Step-by-step redesign of an antibody Fv against a lysozyme inhibitor domain

The target is the C-type lysozyme inhibitor domain-containing protein from Catellatospora.

Target sequence: MPTTEPVIADRLMLVSMLTVGDYAIELSETVMVRPGQRHWVEGSTFYVQSPDGRTRAVDGSAYPICRR

Starting binder, heavy chain (H:) then light chain (L:), each numbered sequentially: VH: QVQLQESGPGLVKPSETLSLTCTVSGFSISSGYWSWIRQPPGKGLEWIGYILNSRTINFHSPLKSRVTISVDTSKNQFSLKLSSVTAADTAVYYCAKADKVVKRRLSLLLKIAYWGQGTLVTVSS VL: DIQMTQSPSSLSASVGDRVTITCRASENIGGALAWYQQKQGKAPKLLLYAADKLADGVPSRFSGSGSGTDYTLTISSLQPEDFATYFCQHFYETPYTFGQGTKLEIK

All structures, contacts and effects below were computed from models of the interface; none was measured in an experiment.

Step 1. The swaps were H:L52K/L108F, in CDR-H2 and CDR-H3. The predicted effect was positive, and both were carried forward. L52 had packed on target E42 and Y47; K52 formed a salt bridge with E42 instead. L108 had packed on T45 and A57 and shared a backbone hydrogen bond with A57. F108 gave up that bond but packed on T45, A57 and D59. A basic side chain facing an acidic one probably helped, though the two swaps were not separated. Elsewhere, H:L106 exchanged a backbone hydrogen bond to S28 for packing on S61, and H:S107 lost its hydrogen bond to R56.

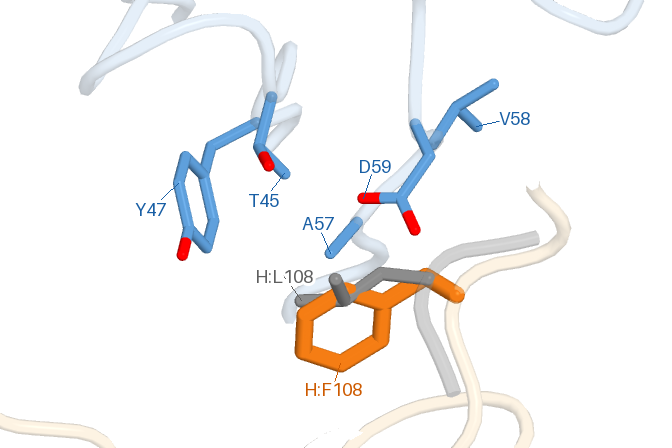
Close-up of H:L108F, with the old side chain in gray, the new one in orange and target residues T45, Y47, A57, V58 and D59 in blue. Here and below, any dashes link polar atoms that lie close in one sampled model; the discussion ignores those that don't recur across predictions.

Step 2. Next came H:R55K/V102Y with L:P95T, touching CDR-H2, CDR-H3 and CDR-L3. The calculation strongly disfavored the set, which was dropped. In the best design so far, R55 only grazed target T3, P95 only grazed R54, and V102 had no lasting contact. The variant could not be placed on the target with confidence, so its contacts are unknown. Such slight contacts do not explain so large a loss, nor show which swap caused it.

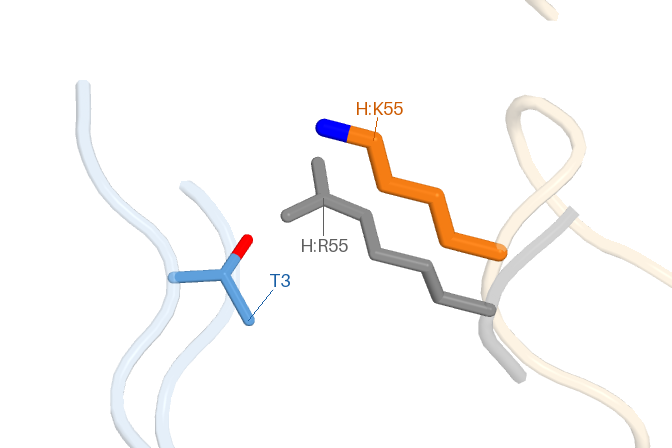
Close-up of H:R55K, the variant laid onto the earlier design's pose, with target residue T3.

Step 3. H:T56W/F108Y was combined with L:Y92D. The predicted effect was negative and large, so the best design so far stood. T56, in CDR-H2, had no lasting contact. F108 packed on target T45, A57 and D59, while Y92, in CDR-L3, packed on R56 and hydrogen-bonded to it. No reliable placement came out for the variant. Y92D removed an aromatic ring that had been resting on R56, which may have contributed, but the three swaps cannot be told apart.

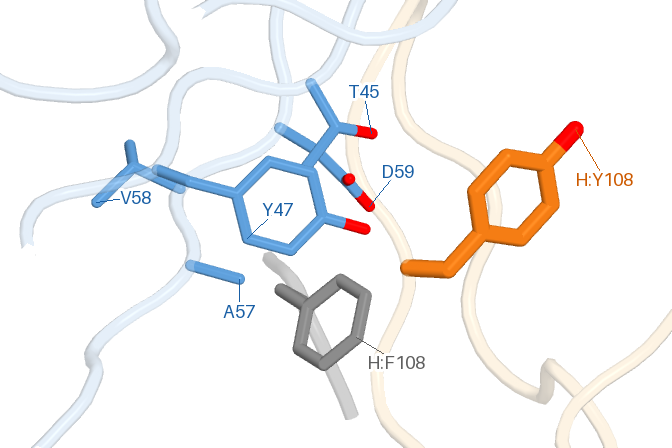
Close-up of H:F108Y, the variant laid onto the earlier design's pose, with target residues T45, Y47, A57, V58 and D59.

Step 4. H:K100N was paired with L:P95T. The pair was heavily disfavored by the calculation and went no further. K100, in CDR-H3, had held a salt bridge with target D59; asparagine is uncharged and could not keep it. That is a plausible part of the loss, but P95T was present too, and the model gave no dependable pose from which to judge either.

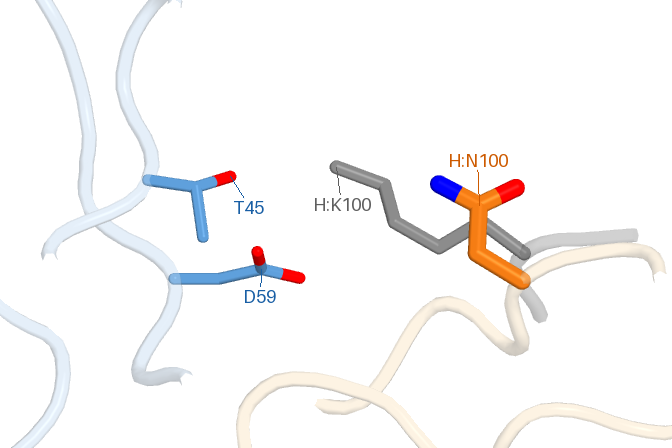
Close-up of H:K100N, the variant laid onto the earlier design's pose, with target residues T45 and D59.

Step 5. L:P95L was tested alone. Its predicted effect was strongly negative, and the proline stayed. P95 made only a glancing contact with target R54, so lost contacts do not account for the result. Because proline is unusually rigid, its value may lie in holding the shape of CDR-L3, next to T94 and E93, which do touch the target. With this one change, the predicted placement was no longer trustworthy.

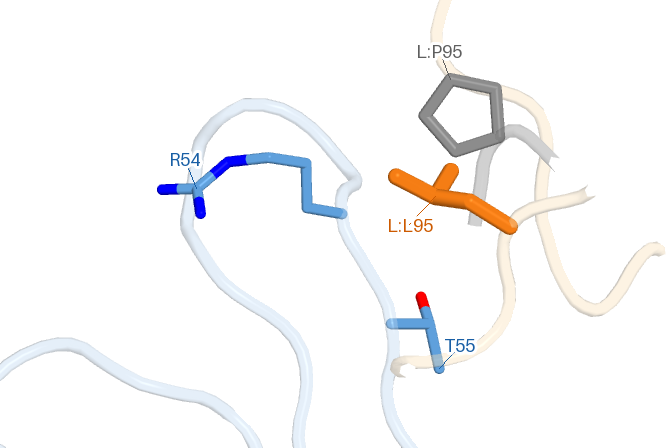
Close-up of L:P95L, the variant laid onto the earlier design's pose, with target residues R54 and T55.

Step 6. H:I57H/F108Y changed CDR-H2 and CDR-H3. The calculation disfavored the pair, and neither swap was kept. I57 had brushed target Q49, and F108 had packed on T45, A57 and D59. Both swaps brought more polar side chains, which may suit these positions less well. The variant's pose was too uncertain to show what became of the contacts.

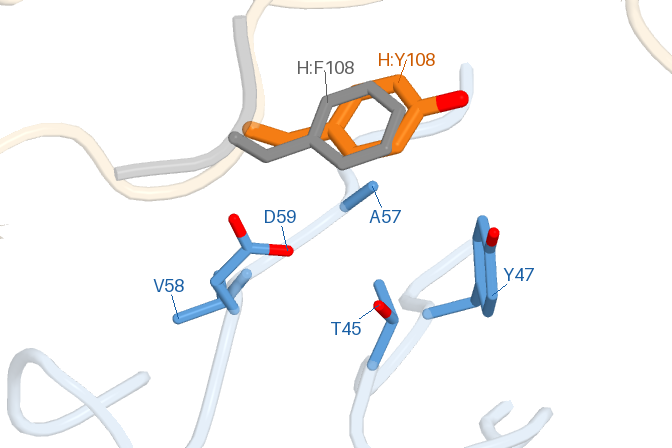
Close-up of H:F108Y with target residues T45, Y47, A57, V58 and D59.

Step 7. H:L106Y, in CDR-H3, was made alone. The predicted effect was positive, and Y106 joined the best design so far. L106 had packed on target S61; with Y106 that packing was gone, and the residue's backbone hydrogen-bonded to S28. Since a backbone bond does not depend directly on the side chain, the listed contacts do not fully explain why tyrosine was preferred.

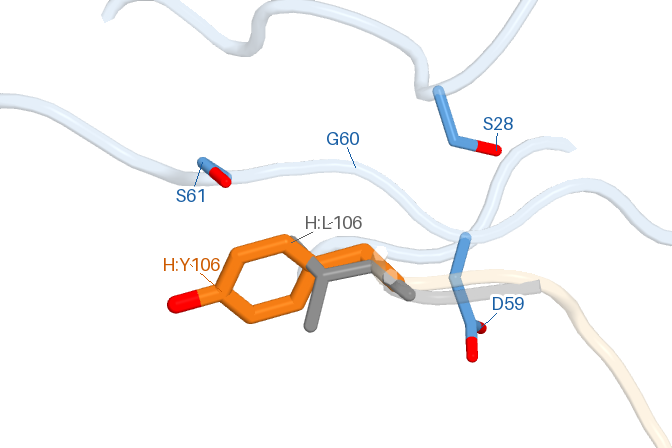
Close-up of H:L106Y with target residues S28, D59, G60 and S61.

Step 8. H:R104L/Y106A stayed within CDR-H3. Its predicted effect was negative, and it was set aside. Position 104 had no lasting contact as either arginine or leucine. At 106, the backbone hydrogen bond to target S28 gave way to slight contact with S28 and D59. Loss of the large aromatic side chain may have mattered, but R104L was not tested separately.

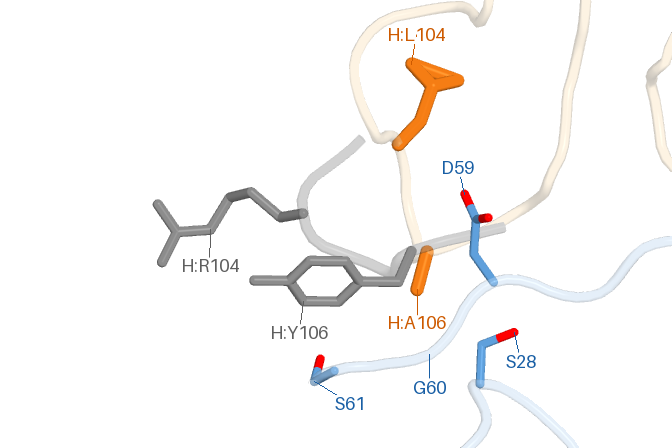
Close-up of H:Y106A and H:R104L with target residues S28, D59, G60 and S61.

Step 9. H:R55K was now tried alone. It was disfavored by the calculation, so arginine remained. R55 had packed on target P6 and W40; K55 had no lasting contact, and H:F108 no longer packed on T45 or V58. Both side chains are positively charged, so charge alone does not account for the difference. Arginine's broader, flatter end may be better suited to packing.

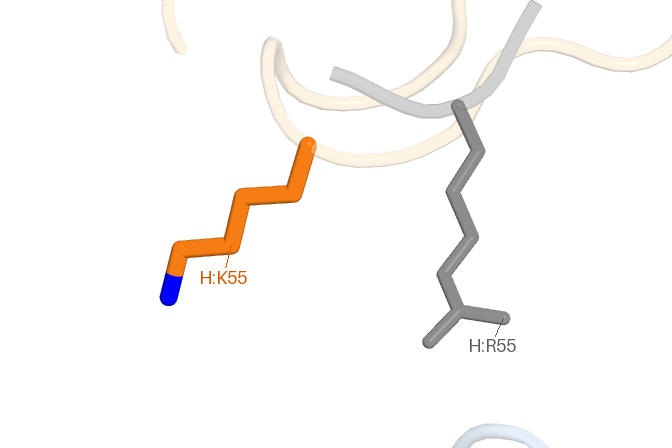
Close-up of H:R55K, the old binder laid onto the new pose, with no target residue close enough to be drawn.

Step 10. H:G32S/N53G/F108L spanned all three heavy-chain CDRs. The predicted effect was negative, and the set was rejected. G32 made no lasting contact before or after its change to serine. N53 had packed on target E42 and hydrogen-bonded to it; G53 did neither. L108 regained a backbone hydrogen bond with A57 and kept packing on A57 and D59, but lost T45 and V58. H:S107 gained a hydrogen bond to R56. The smaller reach of leucine and glycine may have cost more than those bonds returned.

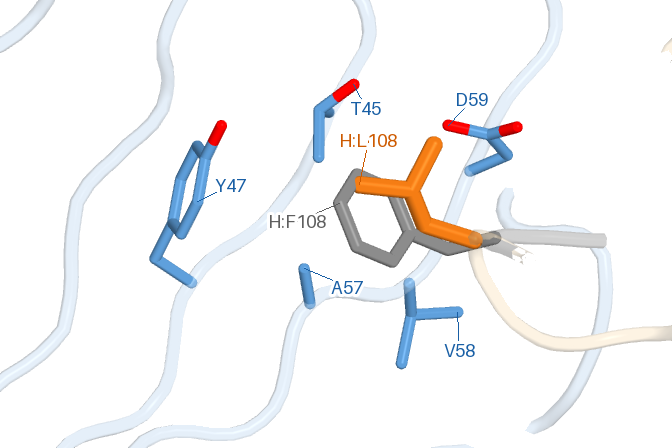
Close-up of H:F108L with target residues T45, Y47, A57, V58 and D59.

Step 11. H:K52Y/Y106L/S107G altered CDR-H2 and CDR-H3. The calculation came out strongly against it, leaving the best design so far unchanged. K52 had packed on target E42 and formed a salt bridge with it, which neutral tyrosine could not replace. Y106 had its backbone bond to S28, and S107 lightly touched S28 and D59. Losing the charge pair is a likely contributor, but the swaps came together and the resulting pose was unreliable.

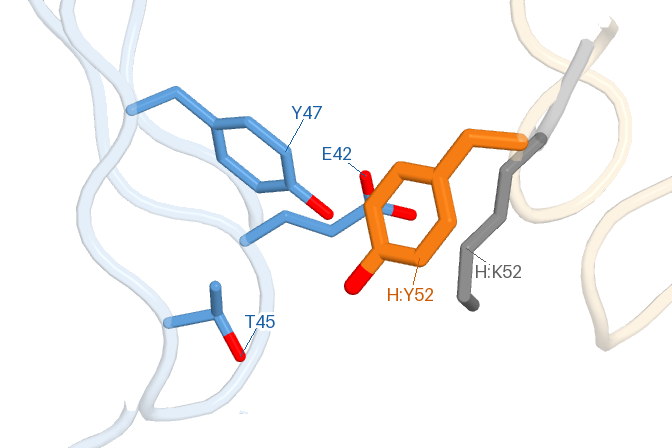
Close-up of H:K52Y, the variant laid onto the earlier design's pose, with target residues E42, T45 and Y47.

Step 12. H:S107V was joined with L:E93Y/T94S. The predicted effect was negative by a wide margin, and nothing was retained. S107 had only light contact with target S28 and D59. E93 packed on R54 and R56 and held a salt bridge with R54; T94 made hydrogen bonds to the backbone of T55 through both its side chain and its backbone. E93Y removed the negative charge facing R54, a probable cost, though no confident placement remained to test this.

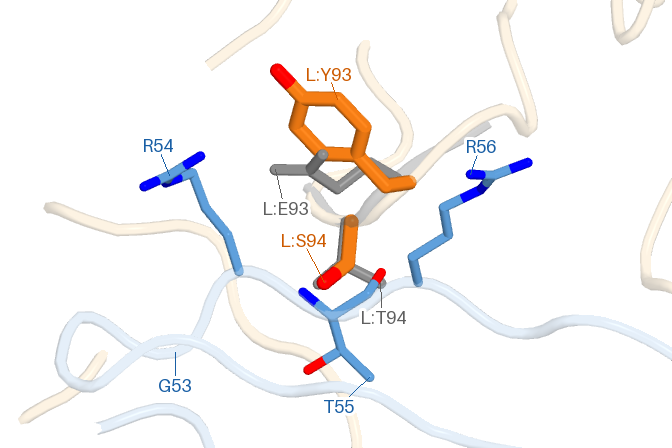
Close-up of L:E93Y and L:T94S, the variant laid onto the earlier design's pose, with target residues G53, R54, T55 and R56.

Step 13. H:N53W/F108Y was combined with L:T94F. This set was greatly disfavored by the calculation and was discarded. N53 had contacted target E42, F108 had packed on T45, A57, V58 and D59, and T94 had bonded to the backbone of T55. Phenylalanine at 94 has no polar side-chain group to renew its part of that bonding. Again the model offered no pose worth trusting, and blame cannot be divided.

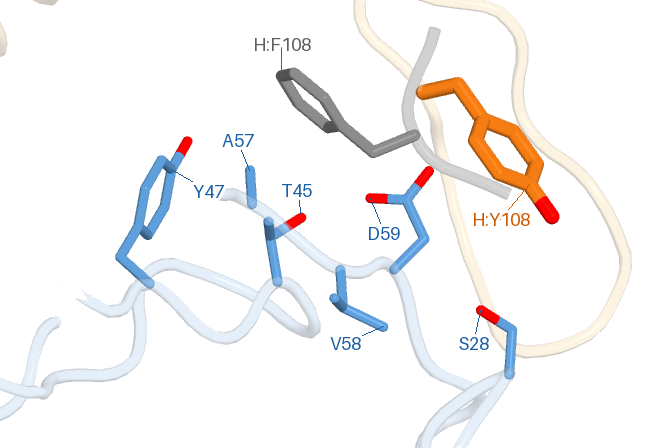
Close-up of H:F108Y, the variant laid onto the earlier design's pose, with target residues S28, T45, Y47, A57, V58 and D59.

Step 14. H:Y33R/N53G/K100H changed one residue in each heavy-chain CDR. The predicted effect was positive and large, and all three swaps were carried forward. R33 kept a hydrogen bond to target Y47. G53 lost the contacts with E42, while H100 replaced the salt bridge to D59 with a hydrogen bond. Elsewhere, H:F59 packed on T55, and H:S107 packed on E29 and gained a backbone hydrogen bond with D59, while H:F108 lost V58 and D59. The new contacts may have outweighed the lost ones, but no single swap can be credited.

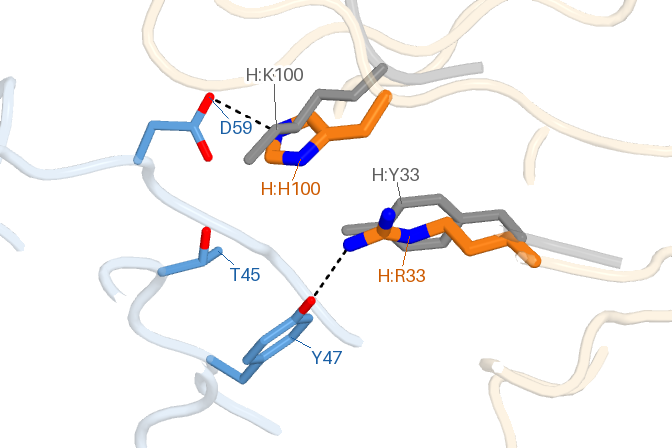
Close-up of H:K100H and H:Y33R with target residues T45, Y47 and D59.

Step 15. H:R55K/V102P was tried on this new background. The predicted effect was strongly negative, and the pair was not kept. Position 55 had no lasting contact with either side chain. V102 had lightly touched target D59 and P102 did not, while H:F59 lost its packing on T55. These modest changes do not explain the size of the loss.

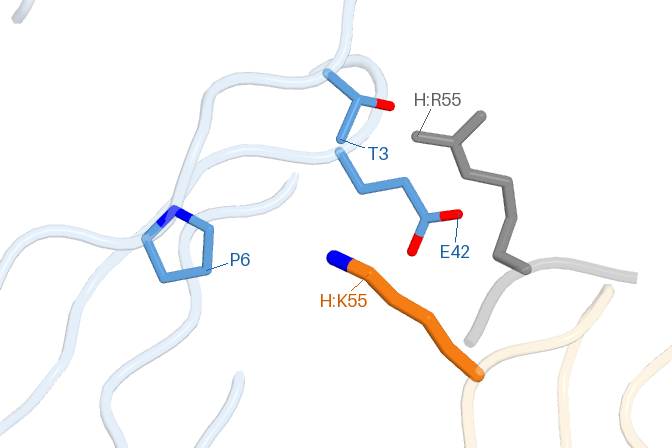
Close-up of H:R55K with target residues T3, P6 and E42.

The best design overall was the one from step 14, predicted to be far better than the start, with moderate confidence in its interface.

Final binder, heavy chain then light chain: VH: QVQLQESGPGLVKPSETLSLTCTVSGFSISSGRWSWIRQPPGKGLEWIGYIKGSRTINFHSPLKSRVTISVDTSKNQFSLKLSSVTAADTAVYYCAKADHVVKRRYSFLLKIAYWGQGTLVTVSS VL: DIQMTQSPSSLSASVGDRVTITCRASENIGGALAWYQQKQGKAPKLLLYAADKLADGVPSRFSGSGSGTDYTLTISSLQPEDFATYFCQHFYETPYTFGQGTKLEIK

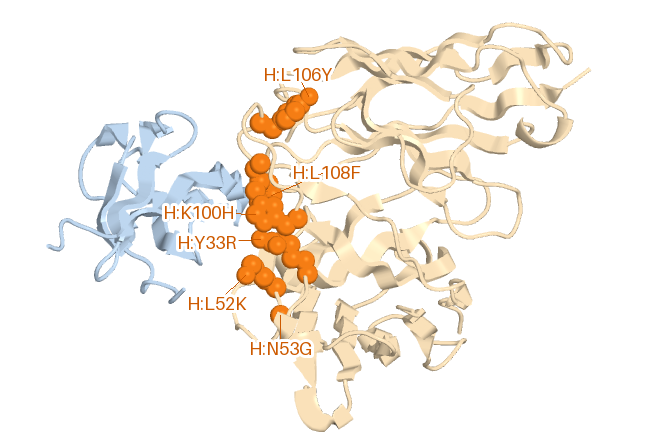
The whole final complex, with the target in pale blue, the binder in pale orange and side chains that differ from the start shown as orange spheres.

What this target wants, as far as the predictions show, is charge and polarity matched to its strands, with aromatic packing between. Acidic E42 favors a basic side chain at H:52, and D59 a side chain at H:100 that can pair with it: lysine served, and histidine sits in the best design. H:R33 reaches Y47. H:F108 packs on T45 and A57; tyrosine and leucine there appeared only in disfavored sets, so the preference for phenylalanine is tentative. H:F59 adds packing on W40, Y47 and T55, and small, polar H:S107 meets E29 and D59.

On the light chain, Y92 packs on R56, acidic E93 pairs with R54, and T94 bonds to the backbone of T55. Every set that changed them was strongly disfavored, though never one residue at a time. The clearest cautions come from single swaps: keep L:P95 and H:R55, even where their own contacts are slight. Tyrosine at H:106 was favored over leucine, also on its own. H:N53 seems dispensable, since glycine is present in the best design, although glycine also appeared in a disfavored set. Above all, the predictions favor avoiding swaps that strip charge facing E42 or R54.